The target is a DUF1883 domain-containing protein.

Target sequence: MSEKSFVEYAWDFLERGSVLVVTLSGPANLRLMDPENFAAYQDGEQHKFHGGLARRAPYRIKVPRSGPWYLAIDLDGLGTRGVRHSVDVQEPVKFEP

Starting nanobody, numbered sequentially rather than by an antibody scheme: EVQLVESGGGLVQPGRSLTLSCAASGFTFEFAYMGWYRQAPGKQRELVALINVRKIKYADSVKGRFTISRDNAKNSIYLQMNSLRPEDTALYYCAKIYGYVNGNYNGGKYYWGQGTQVTVSS

Predicted starting complex, target first:
Amino acid sequence: MSEKSFVEYAWDFLERGSVLVVTLSGPANLRLMDPENFAAYQDGEQHKFHGGLARRAPYRIKVPRSGPWYLAIDLDGLGTRGVRHSVDVQEPVKFEP
Amino acid sequence: EVQLVESGGGLVQPGRSLTLSCAASGFTFEFAYMGWYRQAPGKQRELVALINVRKIKYADSVKGRFTISRDNAKNSIYLQMNSLRPEDTALYYCAKIYGYVNGNYNGGKYYWGQGTQVTVSS
Repeated sequence: MSEKSFVEYAWDFLERGSVLVVTLSGPANLRLMDPENFAAYQDGEQHKFHGGLARRAPYRIKVPRSGPWYLAIDLDGLGTRGVRHSVDVQEPVKFEP
Repeated sequence: EVQLVESGGGLVQPGRSLTLSCAASGFTFEFAYMGWYRQAPGKQRELVALINVRKIKYADSVKGRFTISRDNAKNSIYLQMNSLRPEDTALYYCAKIYGYVNGNYNGGKYYWGQGTQVTVSS
């Protein structure tokens, strides 16, 4: 198995509608994945993710369903080295009926 | 509420074995990123082993001697420590990671147990 260079964030549970607020020192790929897709990502296989190329900070990613999640931050295809990063988790906005 | 309770520490002679246990509650155990850390007197707390659903990572100093494992039915992780040496003497902590994952406990939110003492002495 090839080694992948990426920054990993892992949450055993995020509530649907939570927002990940990602602060970056430069451009990076942000990939929010459930456990199945994160495993595929680690194995270099096709995978689905939420997010994308972040060129500006902060970048906001909404959690689409409750459950476990992984965020990978990588520089694949960007030709840069290193990026400072942080992630704040904002709770869902309540909408009362 | 996250709770982590370590057990299994003790005083042993060099070359012997111990098994540490950590019983966990208050979170979705199956998907949690967990591990063992240790702190010797006068030293910084250091990584021993990490485990998540798919991967295990060991500190170089314990590779081949220590084995981390997980039992989701018992909400527990374990550390099998073989071929113990005096330099393994430390307070051993169970940890749960939430957010940023690294081999250093800085930069993420960590939940800690109270620790269990391992002393390796002739």

All structures and binding effects here are predicted by computation, not measured.

Problem. The binder's Gly99, in CDR3, forms a backbone-to-backbone hydrogen bond with Ala10 in a target strand. What does Gly99Trp do?

Solution. The variant is predicted to bind more weakly, so the starting design remains the parent. No reliable pose emerges. Backbone pairing may leave little room for an indole ring.

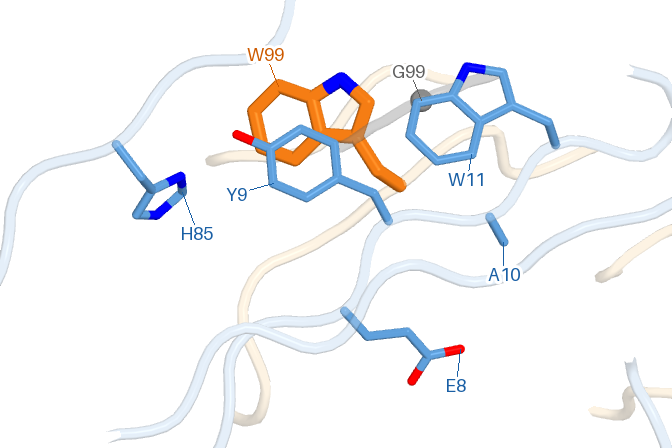
Gly99Trp, with the old side chain gray, the new one orange, and target Glu8, Tyr9, Ala10, Trp11 and His85 blue. These views use one predicted model apiece and draw its polar contacts as dashes; a bond that most other predictions lack is treated as absent in the text.

Problem. Phe31, in the binder's CDR1, rests against target Asp12, Pro35 and Pro68. How does Phe31Val fare?

Solution. It is predicted to bind far worse and is dropped. Its placement is uncertain, but valine probably cannot cover the prolines as a flat aromatic ring does.

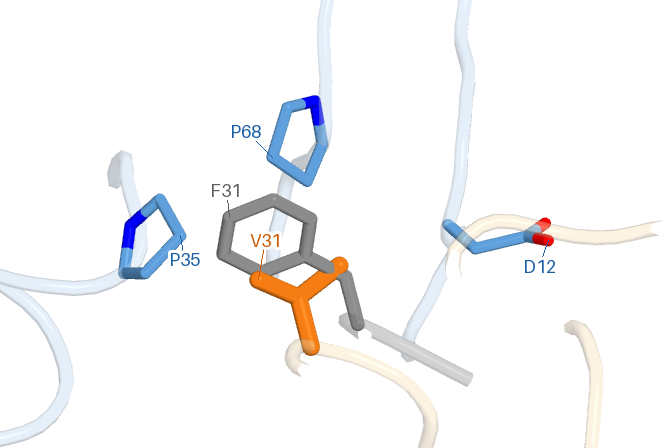
Phe31Val beside target Asp12, Pro35 and Pro68.

Problem. What happens when Phe31Ile replaces the same ring, next to target Asp12, Pro35 and Pro68?

Solution. This variant is far inferior by the score, and Phe31 stays. No dependable contacts can be read, but the result suggests that hydrophobicity without the ring's shape is insufficient.

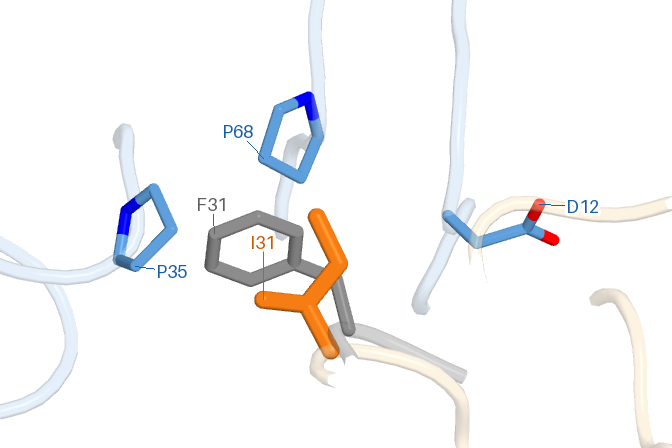
Phe31Ile laid onto the parent's pose, with target Asp12, Pro35 and Pro68.

Problem. Gly99Leu puts an aliphatic side chain where the binder's backbone meets target Ala10. What follows?

Solution. Predicted binding is weaker, and the parent stands. The complex is not modelled with confidence; even leucine, smaller than tryptophan, may crowd the strand.

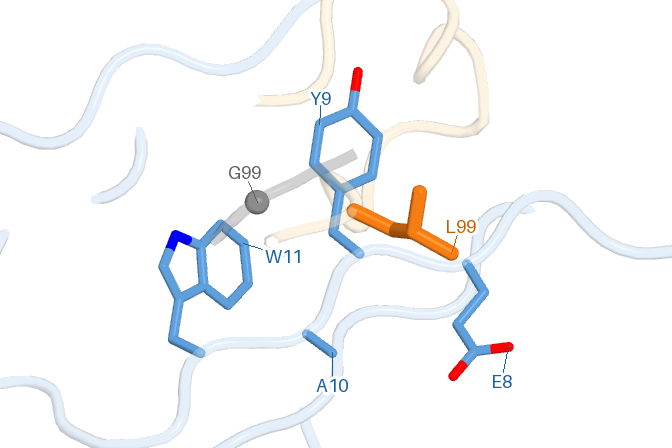
Gly99Leu overlaid on the parent's pose, near target Glu8, Tyr9, Ala10 and Trp11.

Problem. How does Gly99Lys, a flexible, charged replacement for the glycine bonded to target Ala10, compare with the parent?

Solution. It is predicted to bind much more weakly and is set aside. With no trustworthy pose, one can only infer that flexibility does not make up for added bulk and charge.

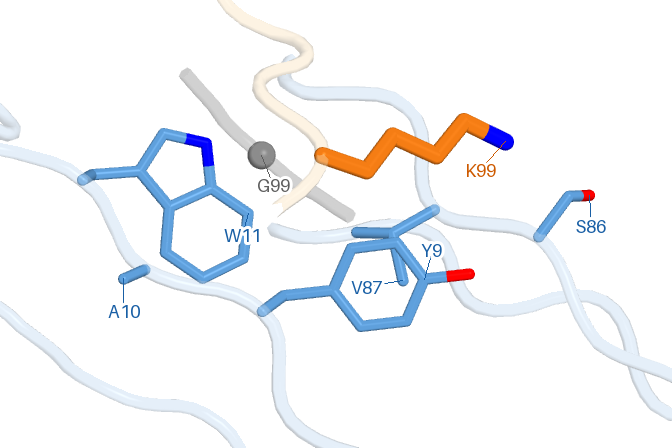
Gly99Lys with target Tyr9, Ala10, Trp11, Ser86 and Val87.

Problem. The binder's Val101, in CDR3, pairs its backbone with target Glu8 and lies against Glu8 and Ala10. What is the effect of Val101Trp?

Solution. By the score it is far inferior, so valine is retained. The variant has no settled position on the target, perhaps because the large ring obstructs strand pairing.

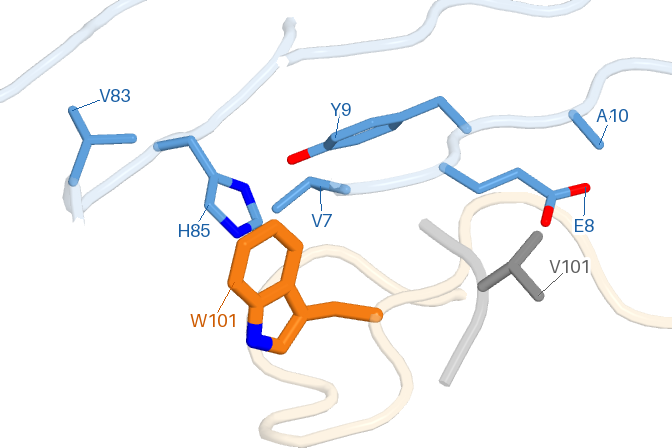
Val101Trp placed on the parent's pose, with target Val7 through Ala10, Val83 and His85.

Problem. Thr28, in the binder's CDR1, only grazes target Asp12. What does Thr28Asn change?

Solution. The variant is predicted to bind more tightly and becomes the parent. Asn28 sits against target Asp12, with hydrogen bonds involving each residue's backbone. Elsewhere, binder Arg54 gains a hydrogen bond to target Gln42. Asparagine's amide reaches farther than threonine's hydroxyl, which may suit this target loop.

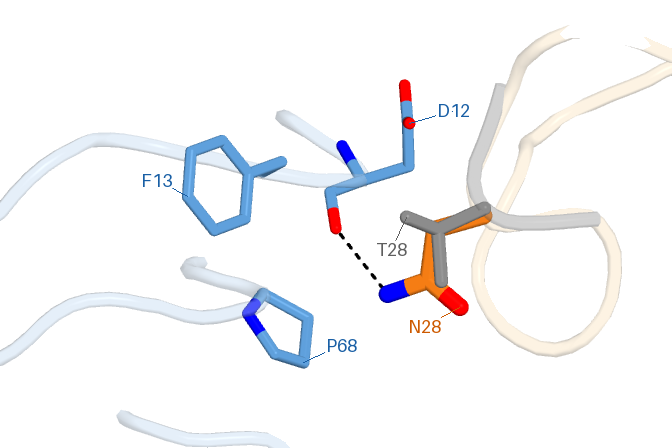
Thr28Asn near target Asp12, Phe13 and Pro68.

Problem. Tyr98, in the binder's CDR3, leans on target Trp11. How does Tyr98Arg do?

Solution. Much weaker binding is predicted, and Tyr98 is kept. No convincing pose is found. Arginine can stack on tryptophan, but here it apparently cannot replace an aromatic partner.

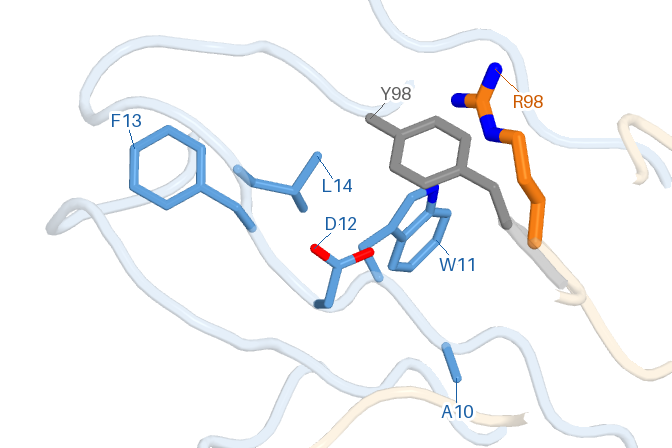
Tyr98Arg superposed on the parent's pose, with target Ala10 through Leu14.

Problem. The parent now carries Asn28, and its Gly99 still bonds to target Ala10. What does Gly99Trp do in this background?

Solution. It is predicted to bind far worse and is discarded. The pose is again unresolved, suggesting that better CDR1 contacts cannot offset crowding at the strand.

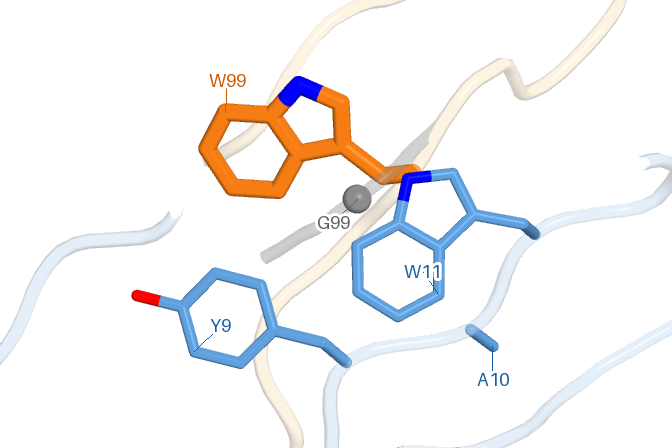
Gly99Trp beside target Tyr9, Ala10 and Trp11.

Problem. This step, Tyr98Pro, exchanges the binder's ring against target Trp11 for a small, rigid one. What results?

Solution. The variant is far inferior by the score, leaving the parent unchanged. Its contacts are uncertain. Like arginine, proline gives up aromatic packing, and it may also distort the backbone leading into binder Gly99.

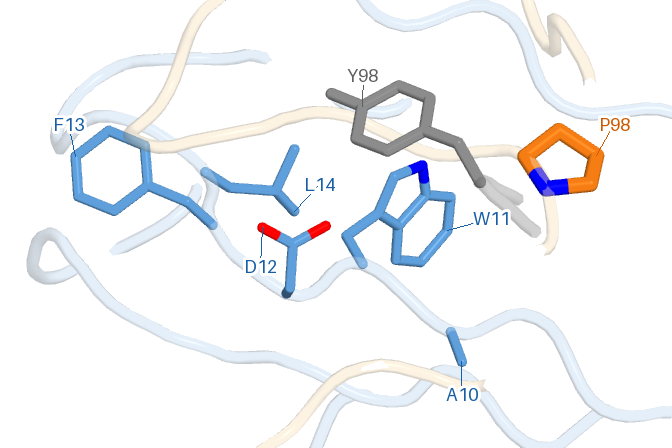
Tyr98Pro laid onto the parent's pose, with target Ala10 through Leu14.

Problem. Gly99Asp adds a short acidic side chain at the backbone link to target Ala10. How does it rank?

Solution. It is predicted to bind much more weakly, so glycine remains. No clear binding mode appears. Since aromatic, aliphatic, basic and acidic replacements all lose, the likely difficulty is fitting a side chain at all, or holding a backbone shape that favors glycine.

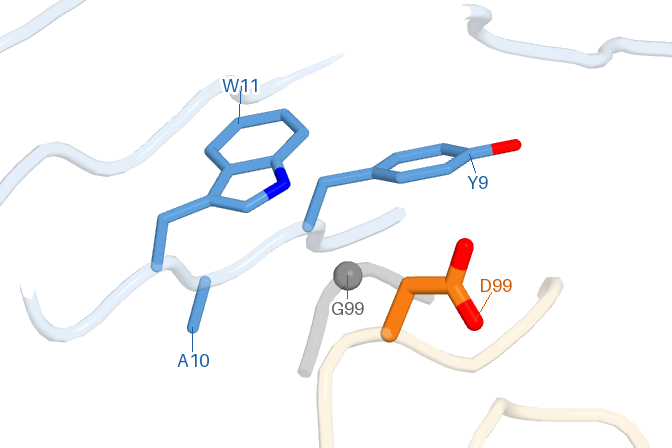
Gly99Asp overlaid on the parent's pose, near target Tyr9, Ala10 and Trp11.

Problem. The binder's Asn28 hydrogen-bonds to target Asp12 and nestles against it. What comes of Asn28Ser?

Solution. Serine is inferior by the score, and Asn28 is carried forward. Ser28 scarcely reaches target Asp12, and binder Phe31 also loses its packing on that residue. Though polar, serine seems too short to take the amide's place.

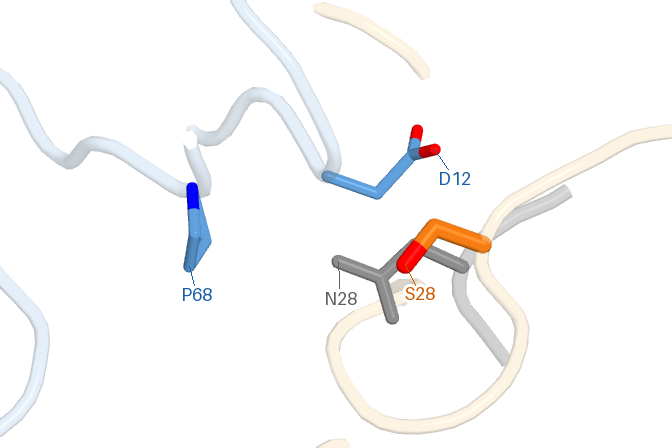
Asn28Ser with target Asp12 and Pro68.

Problem. Lys57, in the binder's CDR2, makes no lasting contact with the target. What does the charge reversal Lys57Asp do?

Solution. It is predicted to bind better and becomes the parent. Asp57 has no consistent target partner either, but CDR3 changes its grip. Binder Tyr100 gains a backbone-to-backbone hydrogen bond with target Ala10 while losing its packing on target Val7, Tyr9 and His85, and binder Asn102 gains hydrogen bonds to the backbone of target Glu8. The contacts do not explain how the substitution causes this; an indirect electrostatic effect is possible.

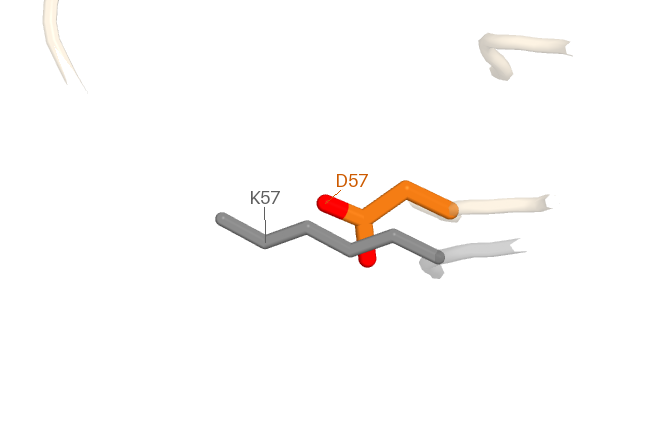
Lys57Asp, with no target residue close enough to be drawn.

Problem. Phe31Asn puts an amide in place of the binder's ring against target Asp12, Pro35 and Pro68. What is the outcome?

Solution. Predicted binding is far weaker, and the parent is retained. The variant cannot be placed reliably. Like valine and isoleucine, asparagine lacks the broad aromatic face that the prolines appear to favor.

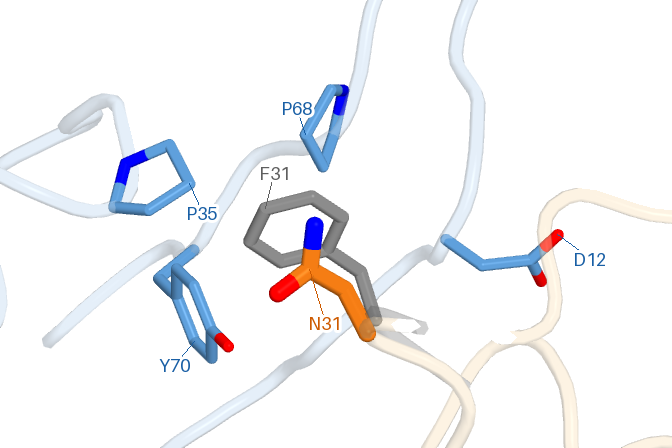
Phe31Asn placed on the parent's pose, with target Asp12, Pro35, Pro68 and Tyr70.

Problem. The binder's Lys55, in CDR2, has no stable target partner. How does Lys55Arg, which keeps the charge, compare?

Solution. It is superior by the score and is adopted as the parent. Arg55 forms a salt bridge with target Glu8. Its longer reach and forked guanidinium group probably engage the carboxylate more readily than lysine's amine.

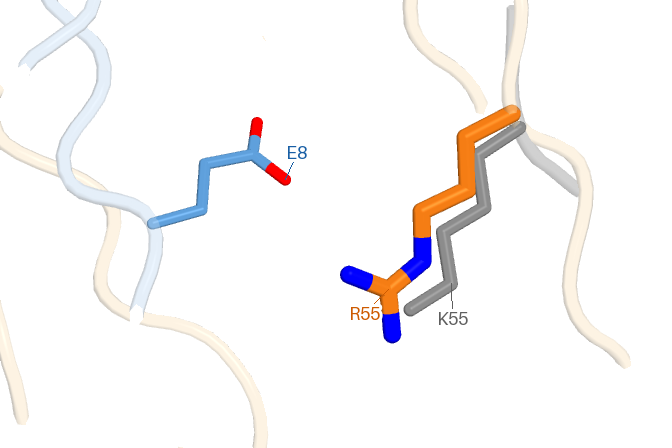
Lys55Arg beside target Glu8.

Problem. With Asn28, Arg55 and Asp57 in the parent, Gly99 still pairs with target Ala10. What does Gly99Leu do now?

Solution. The variant is predicted to bind far worse and is not kept. It yields no credible pose, so the contacts gained elsewhere seem not to relax the preference for glycine.

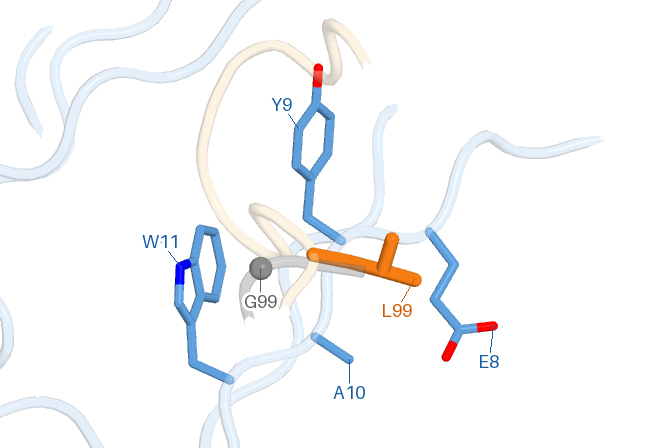
Gly99Leu superposed on the parent's pose, with target Glu8, Tyr9, Ala10 and Trp11.

Problem. Asn28Thr restores the starting residue where the binder's asparagine packs and hydrogen-bonds with target Asp12. What happens?

Solution. Binding is predicted to be much weaker, so Asn28 stays. Thr28 makes only glancing contact with target Asp12, and binder Arg54 loses its hydrogen bond to the backbone of target Ala39. As with serine, a short hydroxyl side chain appears unable to stand in for the amide.

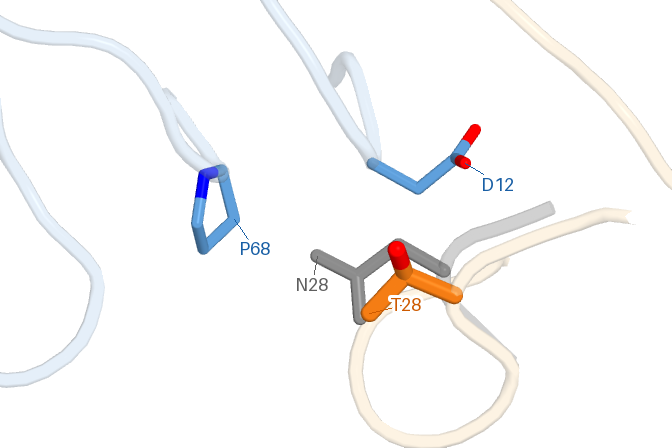
Asn28Thr near target Asp12 and Pro68.

The best design overall is Thr28Asn + Lys55Arg + Lys57Asp. It is predicted to bind far better than the starting design, and its interface is modelled with moderate confidence.

Final sequence: EVQLVESGGGLVQPGRSLTLSCAASGFNFEFAYMGWYRQAPGKQRELVALINVRRIDYADSVKGRFTISRDNAKNSIYLQMNSLRPEDTALYYCAKIYGYVNGNYNGGKYYWGQGTQVTVSS

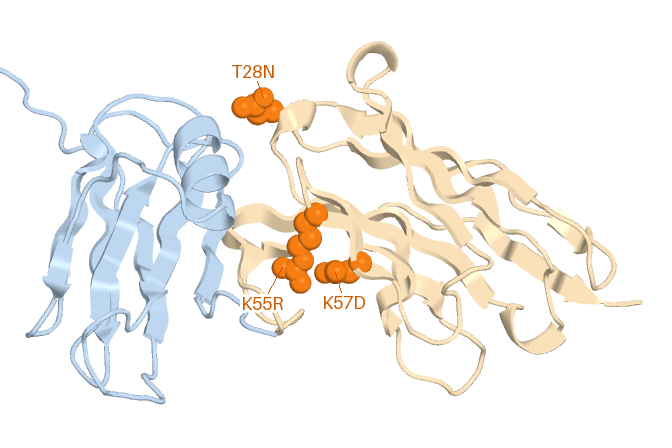
The whole final complex, with the target pale blue, the binder pale orange and the side chains that differ from the start as orange spheres.

The predictions favor a binder whose CDR3 backbone pairs with the target's strand: Gly99 and Tyr100 with target Ala10, and Asn102 with target Glu8. They favor glycine at binder position 99, compact valine over tryptophan at 101, and aromatic rings at 98, against target Trp11, and at 31, against target Pro35 and Pro68.

Around this core, they favor polar and basic partners for the target's acidic residues, notably Asn28 for target Asp12 and Arg55 for target Glu8. The modelled salt bridges from binder Lys96 to target Asp12 and from binder Arg54 to target Asp43 fit this pattern, though no substitution tests them. Aspartate is preferred to lysine at binder position 57, for unclear reasons. The changes to avoid, as predicted, are added bulk at 99 or 101, loss of the aromatic ring at 31 or 98, and serine or threonine at 28.